Editing a nanobody against the bacterial ribosomal protein uL18

The surface this binder covers is mostly helix and heavily charged: several lysines, with an aspartate and two glutamates among them and a few greasy side chains in between. It belongs to uL18, a protein of the large ribosomal subunit in bacteria. The binder is a nanobody, a single antibody domain. Structures and outcomes alike are computed here, not measured at the bench.

Target sequence: MSTRLIKKNRSKKKLDYDQHVVVVYRSNKNIVAQLIEPKTKKTLATANSYQEKGTKIERSTKVGLKMADIIKKKKITKVLFDRNGYLYHGRVKALAESIRENNVNI
Starting binder sequence: QVQLVESGGGLVQAGGSLRLSCAASGSSISNYFMGWYRQAPGKQRDFLAVIGSTGNILYADSVKGRFTISRDNAKNTAYLQMNSLKVEDTAVYYCAAEDIDDPGQYYWGQGTQVTVSS

Residues are numbered straight along each chain, not by an antibody scheme. On the target, the helical stretch from Glu58 to Lys73 forms the middle of the site. Thr46 and Asn48 lie in strands, Gln51 to Lys53 in a loop, and Asn102 in another helix. The binder's second loop (CDR2, Ser53 to Leu58) lies along the helix, where Ser53 and Thr54 hydrogen-bond to Asp69. Its first loop (CDR1) brings Ser30 and Phe33 to the same helix, and its third (CDR3, Glu98 to Tyr106) reaches toward Glu52 and Lys66. Each design below edits the best one so far, called the parent.

Design 1. What happens when the parent takes four edits: serine 53 to aspartate, isoleucine 57 to leucine, glutamate 98 to arginine and isoleucine 100 to leucine? Result: the design is predicted to bind more weakly, and the parent stays. In the parent, Ser53 hydrogen-bonds to the target's Asp69, Glu98 forms a salt bridge with Lys66, Ile100 packs against Ile70, and Ile57 only grazes Leu65. The model does not settle on a placement for the new side chains, so their contacts are unknown. Charge is a likely reason, since Asp53 would meet Asp69 and Arg98 would meet Lys66, like against like.

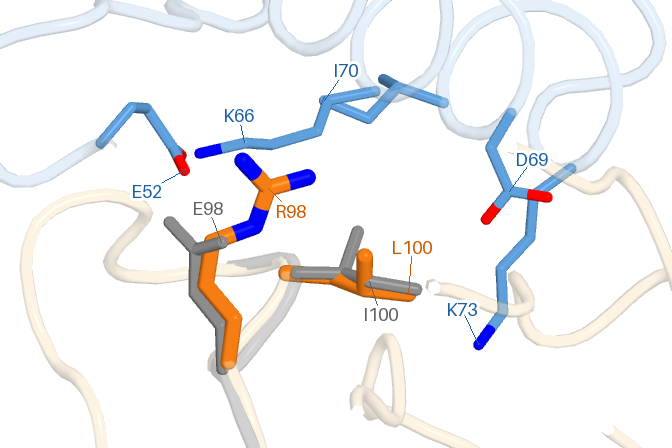
Glutamate 98 to arginine and isoleucine 100 to leucine, laid onto the parent's pose near target Lys66 and Ile70, with old side chains gray, new ones orange and target residues blue. Only one of the repeated predictions is pictured each time, with dashes for its possible hydrogen bonds; the discussion ignores those that don't recur across predictions.

Design 2. How does the parent respond to asparagine 31 to aspartate with asparagine 56 to glutamine? Result: predicted affinity is lower, so neither edit is kept. Asn56 packs on the target's Leu65 and Asn102 and hydrogen-bonds to Lys72, while Asn31 makes only light contact with Lys73. Where the replacements sit is unclear. An aspartate near Lys73 looks reasonable on charge, so the old contacts do not explain the loss.

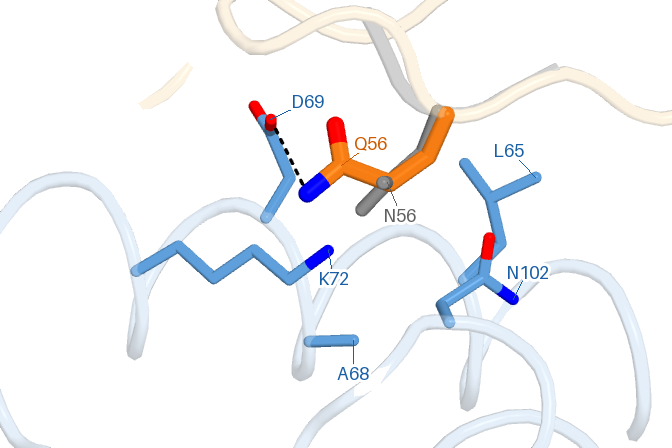
Asparagine 56 to glutamine, near target Leu65, Lys72 and Asn102.

Design 3. What do threonine 54 to histidine and glycine 104 to glutamine do together? Result: the pair is expected to hurt, and the parent is unchanged. Thr54 is a busy residue: it hydrogen-bonds to the target's Asp69 through both backbone and side chain, and packs on Asp69 and Lys72. Gly104 merely brushes Gln51. The new contacts cannot be read with confidence. Histidine is much bulkier than threonine, which may disturb that compact arrangement, though Gln104 could share the blame.

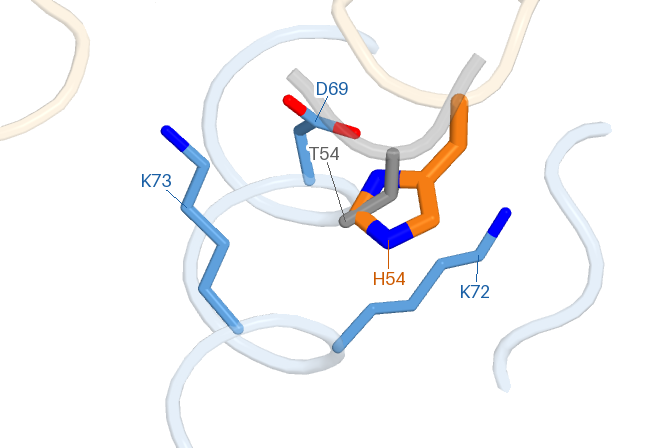
Threonine 54 to histidine, near target Asp69, Lys72 and Lys73.

Design 4. Can the parent take serine 30 to valine and serine 53 to asparagine? Result: the predicted effect is negative, and both serines remain. Ser30 uses its backbone to hydrogen-bond to the target's Lys73; Ser53 reaches Asp69 with backbone and side chain. The model offers no dependable pose for either newcomer. Asparagine can also hydrogen-bond, and valine still has a backbone, so the contacts leave this result unexplained.

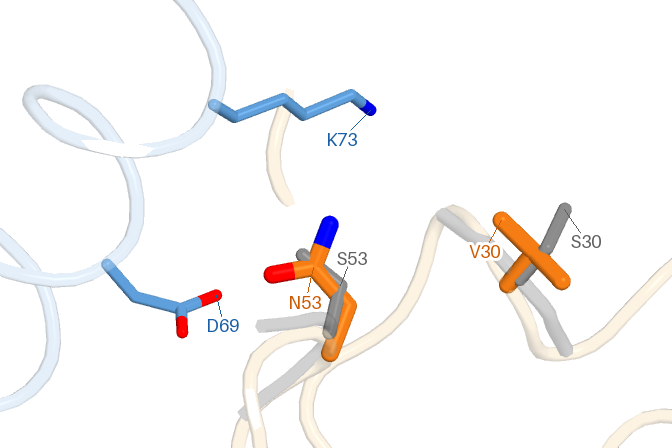
Serine 53 to asparagine and serine 30 to valine, near target Asp69 and Lys73.

Design 5. What follows from asparagine 31 to aspartate plus phenylalanine 33 to lysine? Result: this design is expected to reduce affinity, and the parent carries on. Phe33 lays its ring against the target's Lys66 and Asp69, while Asn31 lightly touches Lys73. The edited contacts are not resolved. Lysine at 33 gives up the aromatic ring and brings a positive charge close to Lys66, a plausible cause, though Asp31 came along with it.

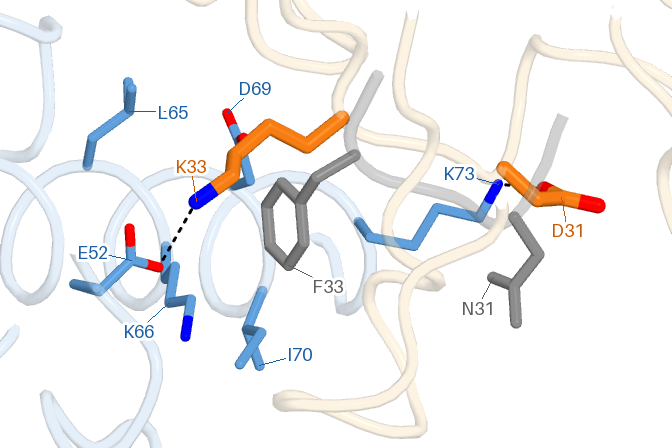
Phenylalanine 33 to lysine and asparagine 31 to aspartate, near target Lys66, Asp69 and Lys73.

Design 6. How does the interface fare with glutamate 98 to valine and glycine 104 to serine? Result: the model predicts weaker binding, and the edits are dropped. Glu98 packs on the target's Lys66 and forms a salt bridge with it, despite sitting near the like-charged Glu52. Gly104 has only slight contact with Gln51. No trustworthy pose shows what replaces these contacts, but valine has no charge to offer Lys66, which probably matters.

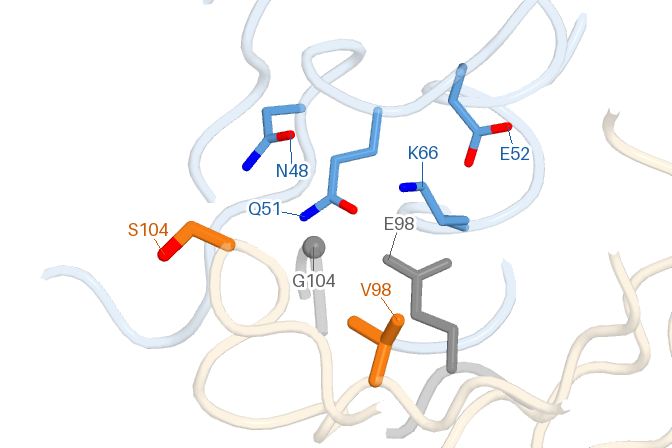
Glutamate 98 to valine and glycine 104 to serine, near target Gln51, Glu52 and Lys66.

Design 7. What if threonine 54 becomes lysine and glycine 55 becomes aspartate? Result: predicted affinity falls, and the parent holds its place. Thr54 hydrogen-bonds to the target's Asp69 and packs on Asp69 and Lys72; Gly55 sits lightly against Asp69. The new arrangement is uncertain. Each edit puts a like charge near the target, Lys54 by Lys72 and Asp55 by Asp69, so repulsion is a fair inference. The two effects cannot be separated.

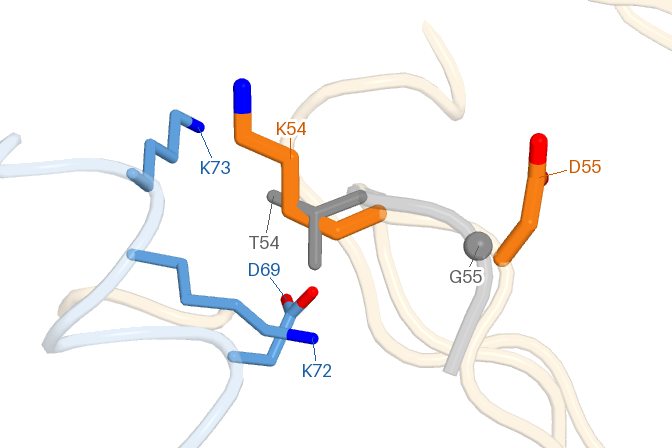
Threonine 54 to lysine and glycine 55 to aspartate, near target Asp69, Lys72 and Lys73.

Design 8. Do asparagine 31 to glutamine and serine 53 to tryptophan suit this surface? Result: together they are predicted to weaken binding, so the parent is retained. Ser53 is small and hydrogen-bonds to the target's Asp69 through backbone and side chain, and Asn31 skims Lys73. The model is unsure where the edited residues go. Tryptophan is far larger than serine and may not fit so close to the helix.

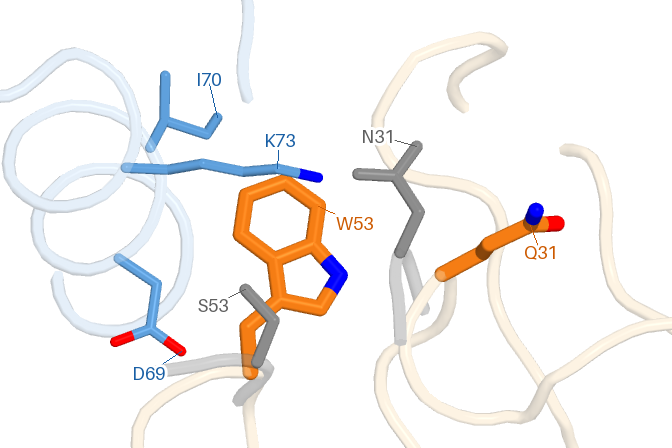
Serine 53 to tryptophan and asparagine 31 to glutamine, near target Asp69 and Lys73.

Design 9. What do four edits do at once: serine 30 to tyrosine, asparagine 56 to leucine, leucine 58 to glutamine and tyrosine 106 to glutamate? Result: the combination is expected to hurt, and none of it is kept. In the parent, Ser30's backbone hydrogen-bonds to the target's Lys73, Asn56 packs on Leu65 and Asn102 and hydrogen-bonds to Lys72, Leu58 packs on Thr61 and Lys62, and Tyr106 packs on Gln51 and hydrogen-bonds to Glu52. The later contacts are undetermined. Glu106 would bring a negative charge to Glu52, one possible reason, but nothing here isolates any edit.

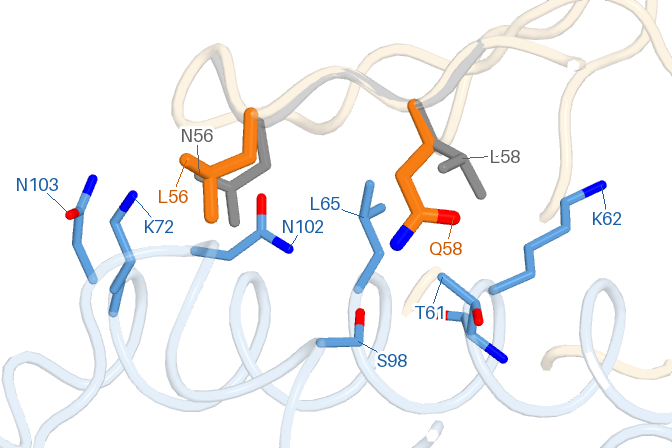
Asparagine 56 to leucine and leucine 58 to glutamine, laid onto the parent's pose near target Thr61, Lys62, Leu65 and Asn102.

Design 10. How does CDR2 respond to valine 50 to glutamine, glycine 52 to alanine, glycine 55 to leucine and isoleucine 57 to serine? Result: predicted binding is weaker, and the parent remains. Val50 packs on the target's Lys62. The other three have only passing contact, Gly52 and Gly55 with Asp69 and Ile57 with Leu65. The replacements have no reliable pose. Added bulk at the two glycines, close to the helix, may be part of the cause, but four edits blur the picture.

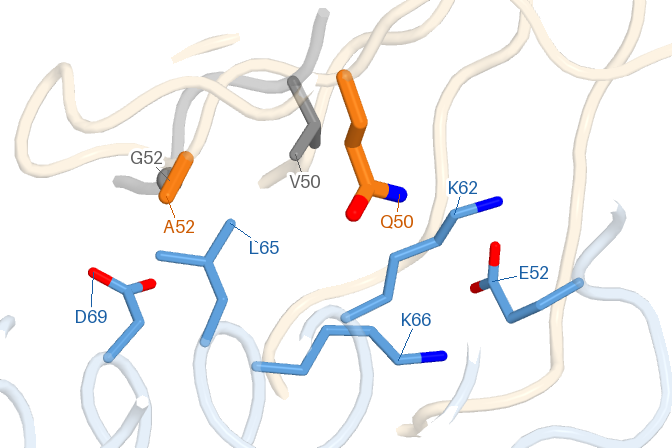
Valine 50 to glutamine and glycine 52 to alanine, near target Lys62 and Asp69.

Design 11. What changes with phenylalanine 33 to tryptophan and tyrosine 106 to histidine? Result: the design is predicted to bind much more tightly, and both edits carry forward in a new parent. Phe33 packed on the target's Lys66 and Asp69; Trp33 packs on both and on Ile70, and hydrogen-bonds to Asp69. His106 does less than Tyr106 did, grazing Gln51, Glu52 and Lys66 without the old hydrogen bond to Glu52. Elsewhere, Phe47 gains packing on Lys53 and Ile100 on Asp69 and Lys73, while Ser53 loses its side-chain hydrogen bond to Asp69. The wider contact at 33 may help, but the edits are not separated.

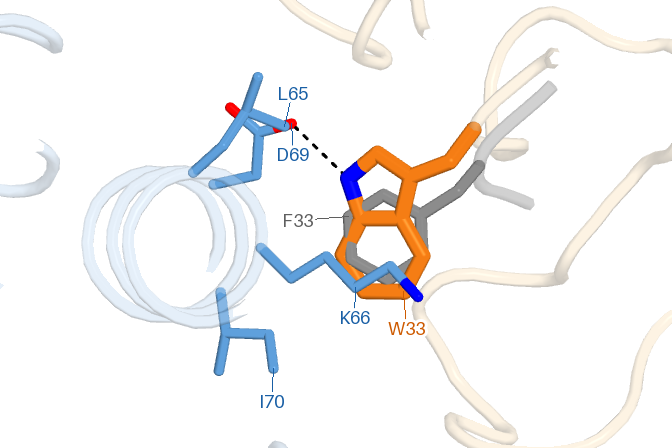
Phenylalanine 33 to tryptophan, near target Lys66, Asp69 and Ile70.

Design 12. Can this parent accept leucine 58 to phenylalanine and glycine 104 to valine? Result: a large drop in affinity is predicted, and the parent stands. Leu58 packs on the target's Thr61 and Lys62, and Gly104 barely meets Gln51. The model cannot place the new side chains firmly. Both are larger than what they replace, so crowding is possible, though the contacts do not show it.

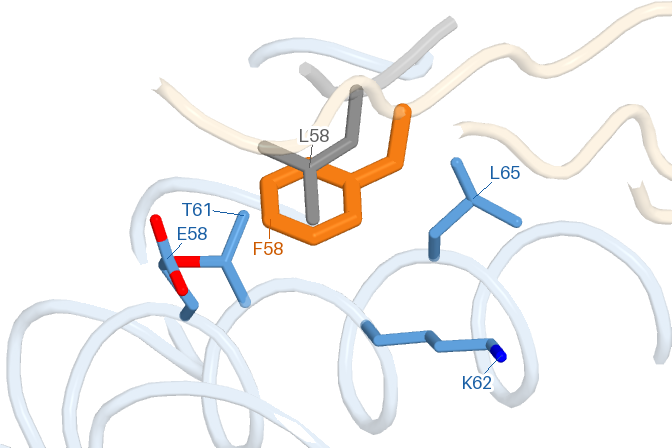
Leucine 58 to phenylalanine, near target Glu58, Thr61, Lys62 and Leu65.

Design 13. What is the effect of glutamate 98 to tyrosine with proline 103 to glycine? Result: the predicted effect is strongly negative, and neither edit survives. Glu98 holds a salt bridge with the target's Lys66 while staying close to Glu52; Pro103 lightly touches Thr46 and Ile70. What the substitutes do is not clear. Tyrosine cannot replace the negative charge facing Lys66, a likely part of the loss, with Gly103 a possible contributor.

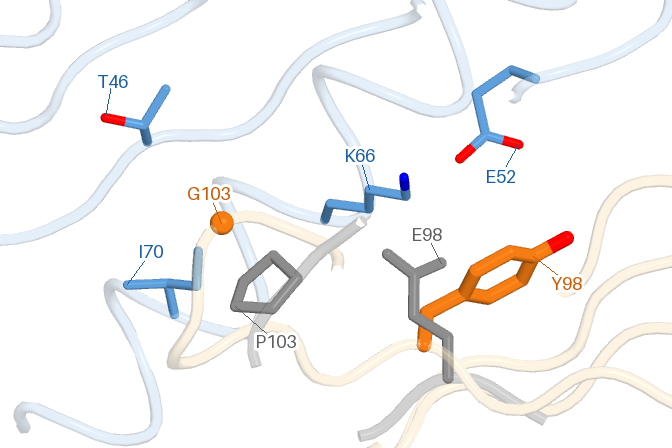
Glutamate 98 to tyrosine and proline 103 to glycine, near target Thr46, Glu52, Lys66 and Ile70.

Design 14. What do asparagine 56 to leucine and histidine 106 to tyrosine bring? Result: the pair is predicted to enhance affinity, and both edits join the parent. Asn56 packed on the target's Leu65 and Asn102 and hydrogen-bonded to Asp69 and Asn102. Leu56 gives up those hydrogen bonds but packs on Leu65, Ala68, Asp69, Lys72 and Asn102. Tyr106 packs on Gln51 again and hydrogen-bonds to Glu52 and Lys66. Ser53 and Thr54 also strengthen their hold on Asp69, although Phe47 loses Lys53. A greasy side chain suits Leu65 and Ala68, a reasonable inference, with Tyr106 sharing the credit.

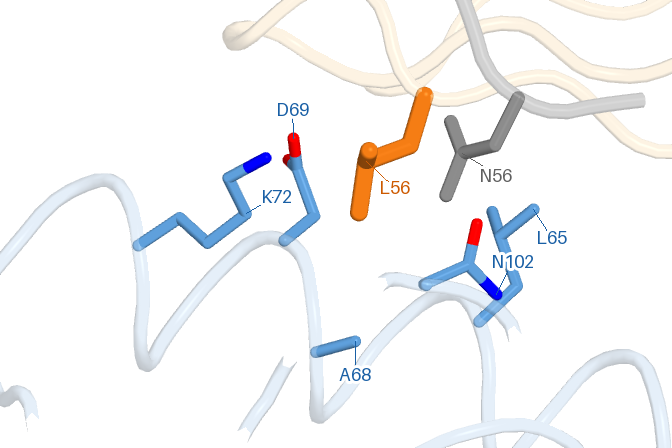
Asparagine 56 to leucine, near target Leu65, Ala68, Asp69, Lys72 and Asn102.

Design 15. What happens with serine 28 to threonine, tryptophan 33 to phenylalanine, isoleucine 57 to threonine and aspartate 99 to asparagine? Result: affinity is predicted to rise, and all four edits are carried forward. Phe33 packs on the target's Lys66, Asp69 and Ile70, without Trp33's hydrogen bond to Asp69. Residue 57 still only grazes Leu65, and 28 and 99 have no steady contact before or after. Elsewhere, Ser30's backbone regains its hydrogen bond to Lys73, Leu58 adds Leu65, and Ile100 adds Ile70. These gains fit the outcome, but no single edit can claim them.

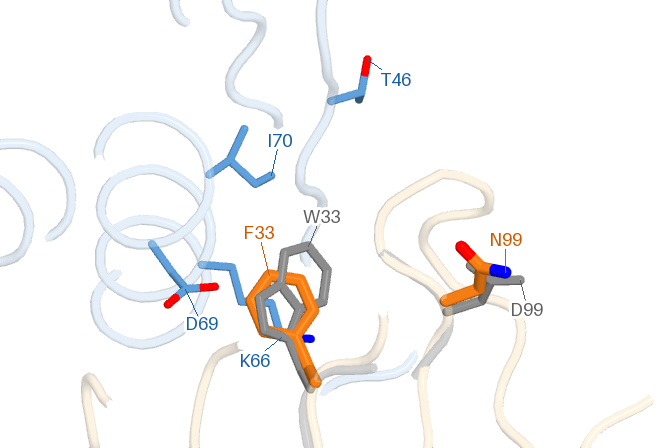
Tryptophan 33 to phenylalanine and aspartate 99 to asparagine, near target Lys66, Asp69 and Ile70.

Design 16. How does the parent take phenylalanine 33 to tyrosine, leucine 58 to tyrosine, proline 103 to glycine and tyrosine 106 to glutamine? Result: the model predicts far weaker binding, and the parent is kept. Phe33 packs on the target's Lys66, Asp69 and Ile70; Leu58 on Thr61, Lys62 and Leu65; Pro103 on Thr46. Tyr106 packs on Gln51 and hydrogen-bonds to Glu52 and Lys66. The new contacts are unresolved. Three of the four edits remove greasy or aromatic surface, a plausible reason, but their shares are unknown.

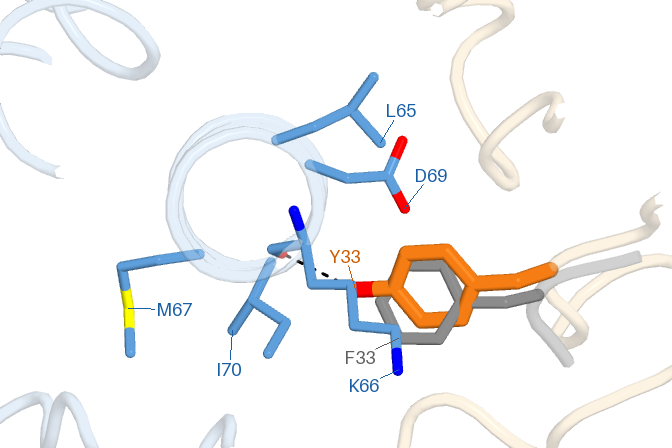
Phenylalanine 33 to tyrosine, near target Lys66, Asp69 and Ile70.

Design 17. What do threonine 28 to serine, serine 30 to aspartate, glutamine 105 to leucine and tyrosine 106 to phenylalanine do? Result: predicted affinity is about the same, so the parent is not replaced. Phe106 still packs on the target's Gln51 but loses the hydrogen bonds to Glu52 and Lys66. Asp30 keeps the backbone hydrogen bond to Lys73, residues 28 and 105 have no steady contact either way, and Tyr37 gains packing on Lys53. The ring at 106 may matter more than its hydroxyl, unless another edit hides a cost.

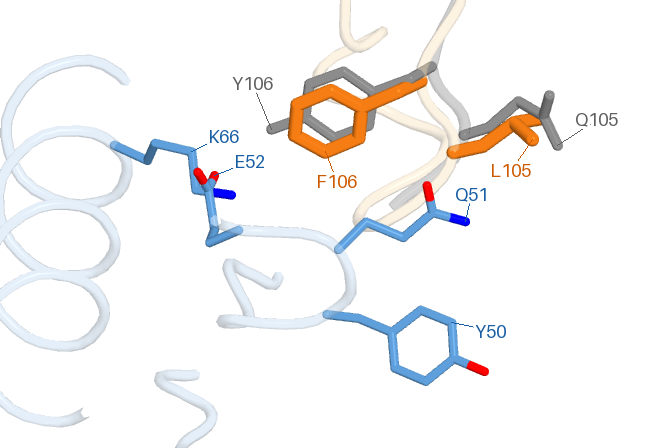
Tyrosine 106 to phenylalanine and glutamine 105 to leucine, near target Gln51, Glu52 and Lys66.

Design 18. What follows from leucine 56 to asparagine with asparagine 99 to aspartate? Result: the design is expected to bind far more weakly, and the parent is unchanged. Leu56 packs on the target's Leu65, Ala68, Asp69, Lys72 and Asn102. Asn56 loses Ala68 and Lys72, though it hydrogen-bonds to Asn102 and to the backbone of Leu65. Residue 99 has no steady contact in either form. The lost greasy packing is the likelier cause, but Asp99 is not ruled out.

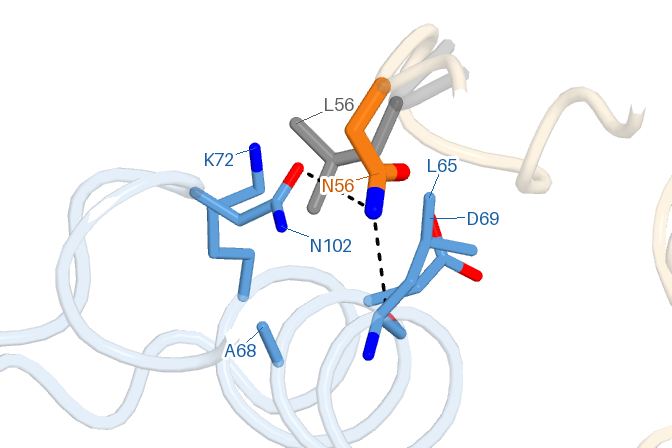
Leucine 56 to asparagine, near target Leu65, Ala68, Asp69, Lys72 and Asn102.

The best design is therefore the parent set by design 15. It differs from the start by serine 28 to threonine, asparagine 56 to leucine, isoleucine 57 to threonine and aspartate 99 to asparagine, and is predicted to bind much more tightly.

Final binder sequence: QVQLVESGGGLVQAGGSLRLSCAASGSTISNYFMGWYRQAPGKQRDFLAVIGSTGLTLYADSVKGRFTISRDNAKNTAYLQMNSLKVEDTAVYYCAAENIDDPGQYYWGQGTQVTVSS

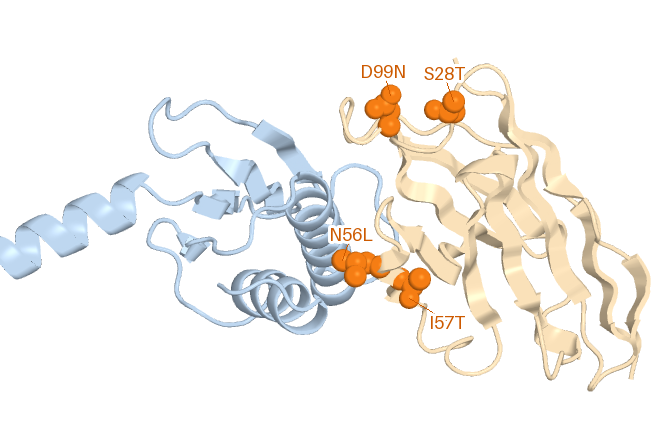
The whole final complex, with the target pale blue, the binder pale orange and the side chains that differ from the start shown as orange spheres.

What does this target want from a binder? The predictions favor a greasy side chain at 56, where leucine lies over Leu65 and Ala68. Leucine there also appeared in the weaker design 9, so it does not rescue poor company. At 58 they favor keeping leucine: glutamine, phenylalanine and tyrosine all came in weaker designs. At 33, phenylalanine and tryptophan both appear in improved designs, while lysine and tyrosine appear only in weaker ones, so an aromatic ring alone is no guarantee.

Around Asp69, the predictions favor small Ser53 and Thr54, which hydrogen-bond to it; every larger replacement tried there came with a loss. Near Lys66, they favor a negative charge at 98, since arginine, valine and tyrosine all did worse. At 106 an aromatic ring looks useful: phenylalanine roughly held level, while glutamate and glutamine came in weaker designs. Histidine, in a design that gained, keeps this lesson tentative.

The things to avoid are like charges facing Asp69, Lys66 or Lys72, and added bulk at Gly55 or Gly104. Pro103 is also best left alone, as both designs with glycine there fell sharply. Most of these edits were tried in company, so each lesson is a lead to test singly, and whether any of these designs truly binds is unknown.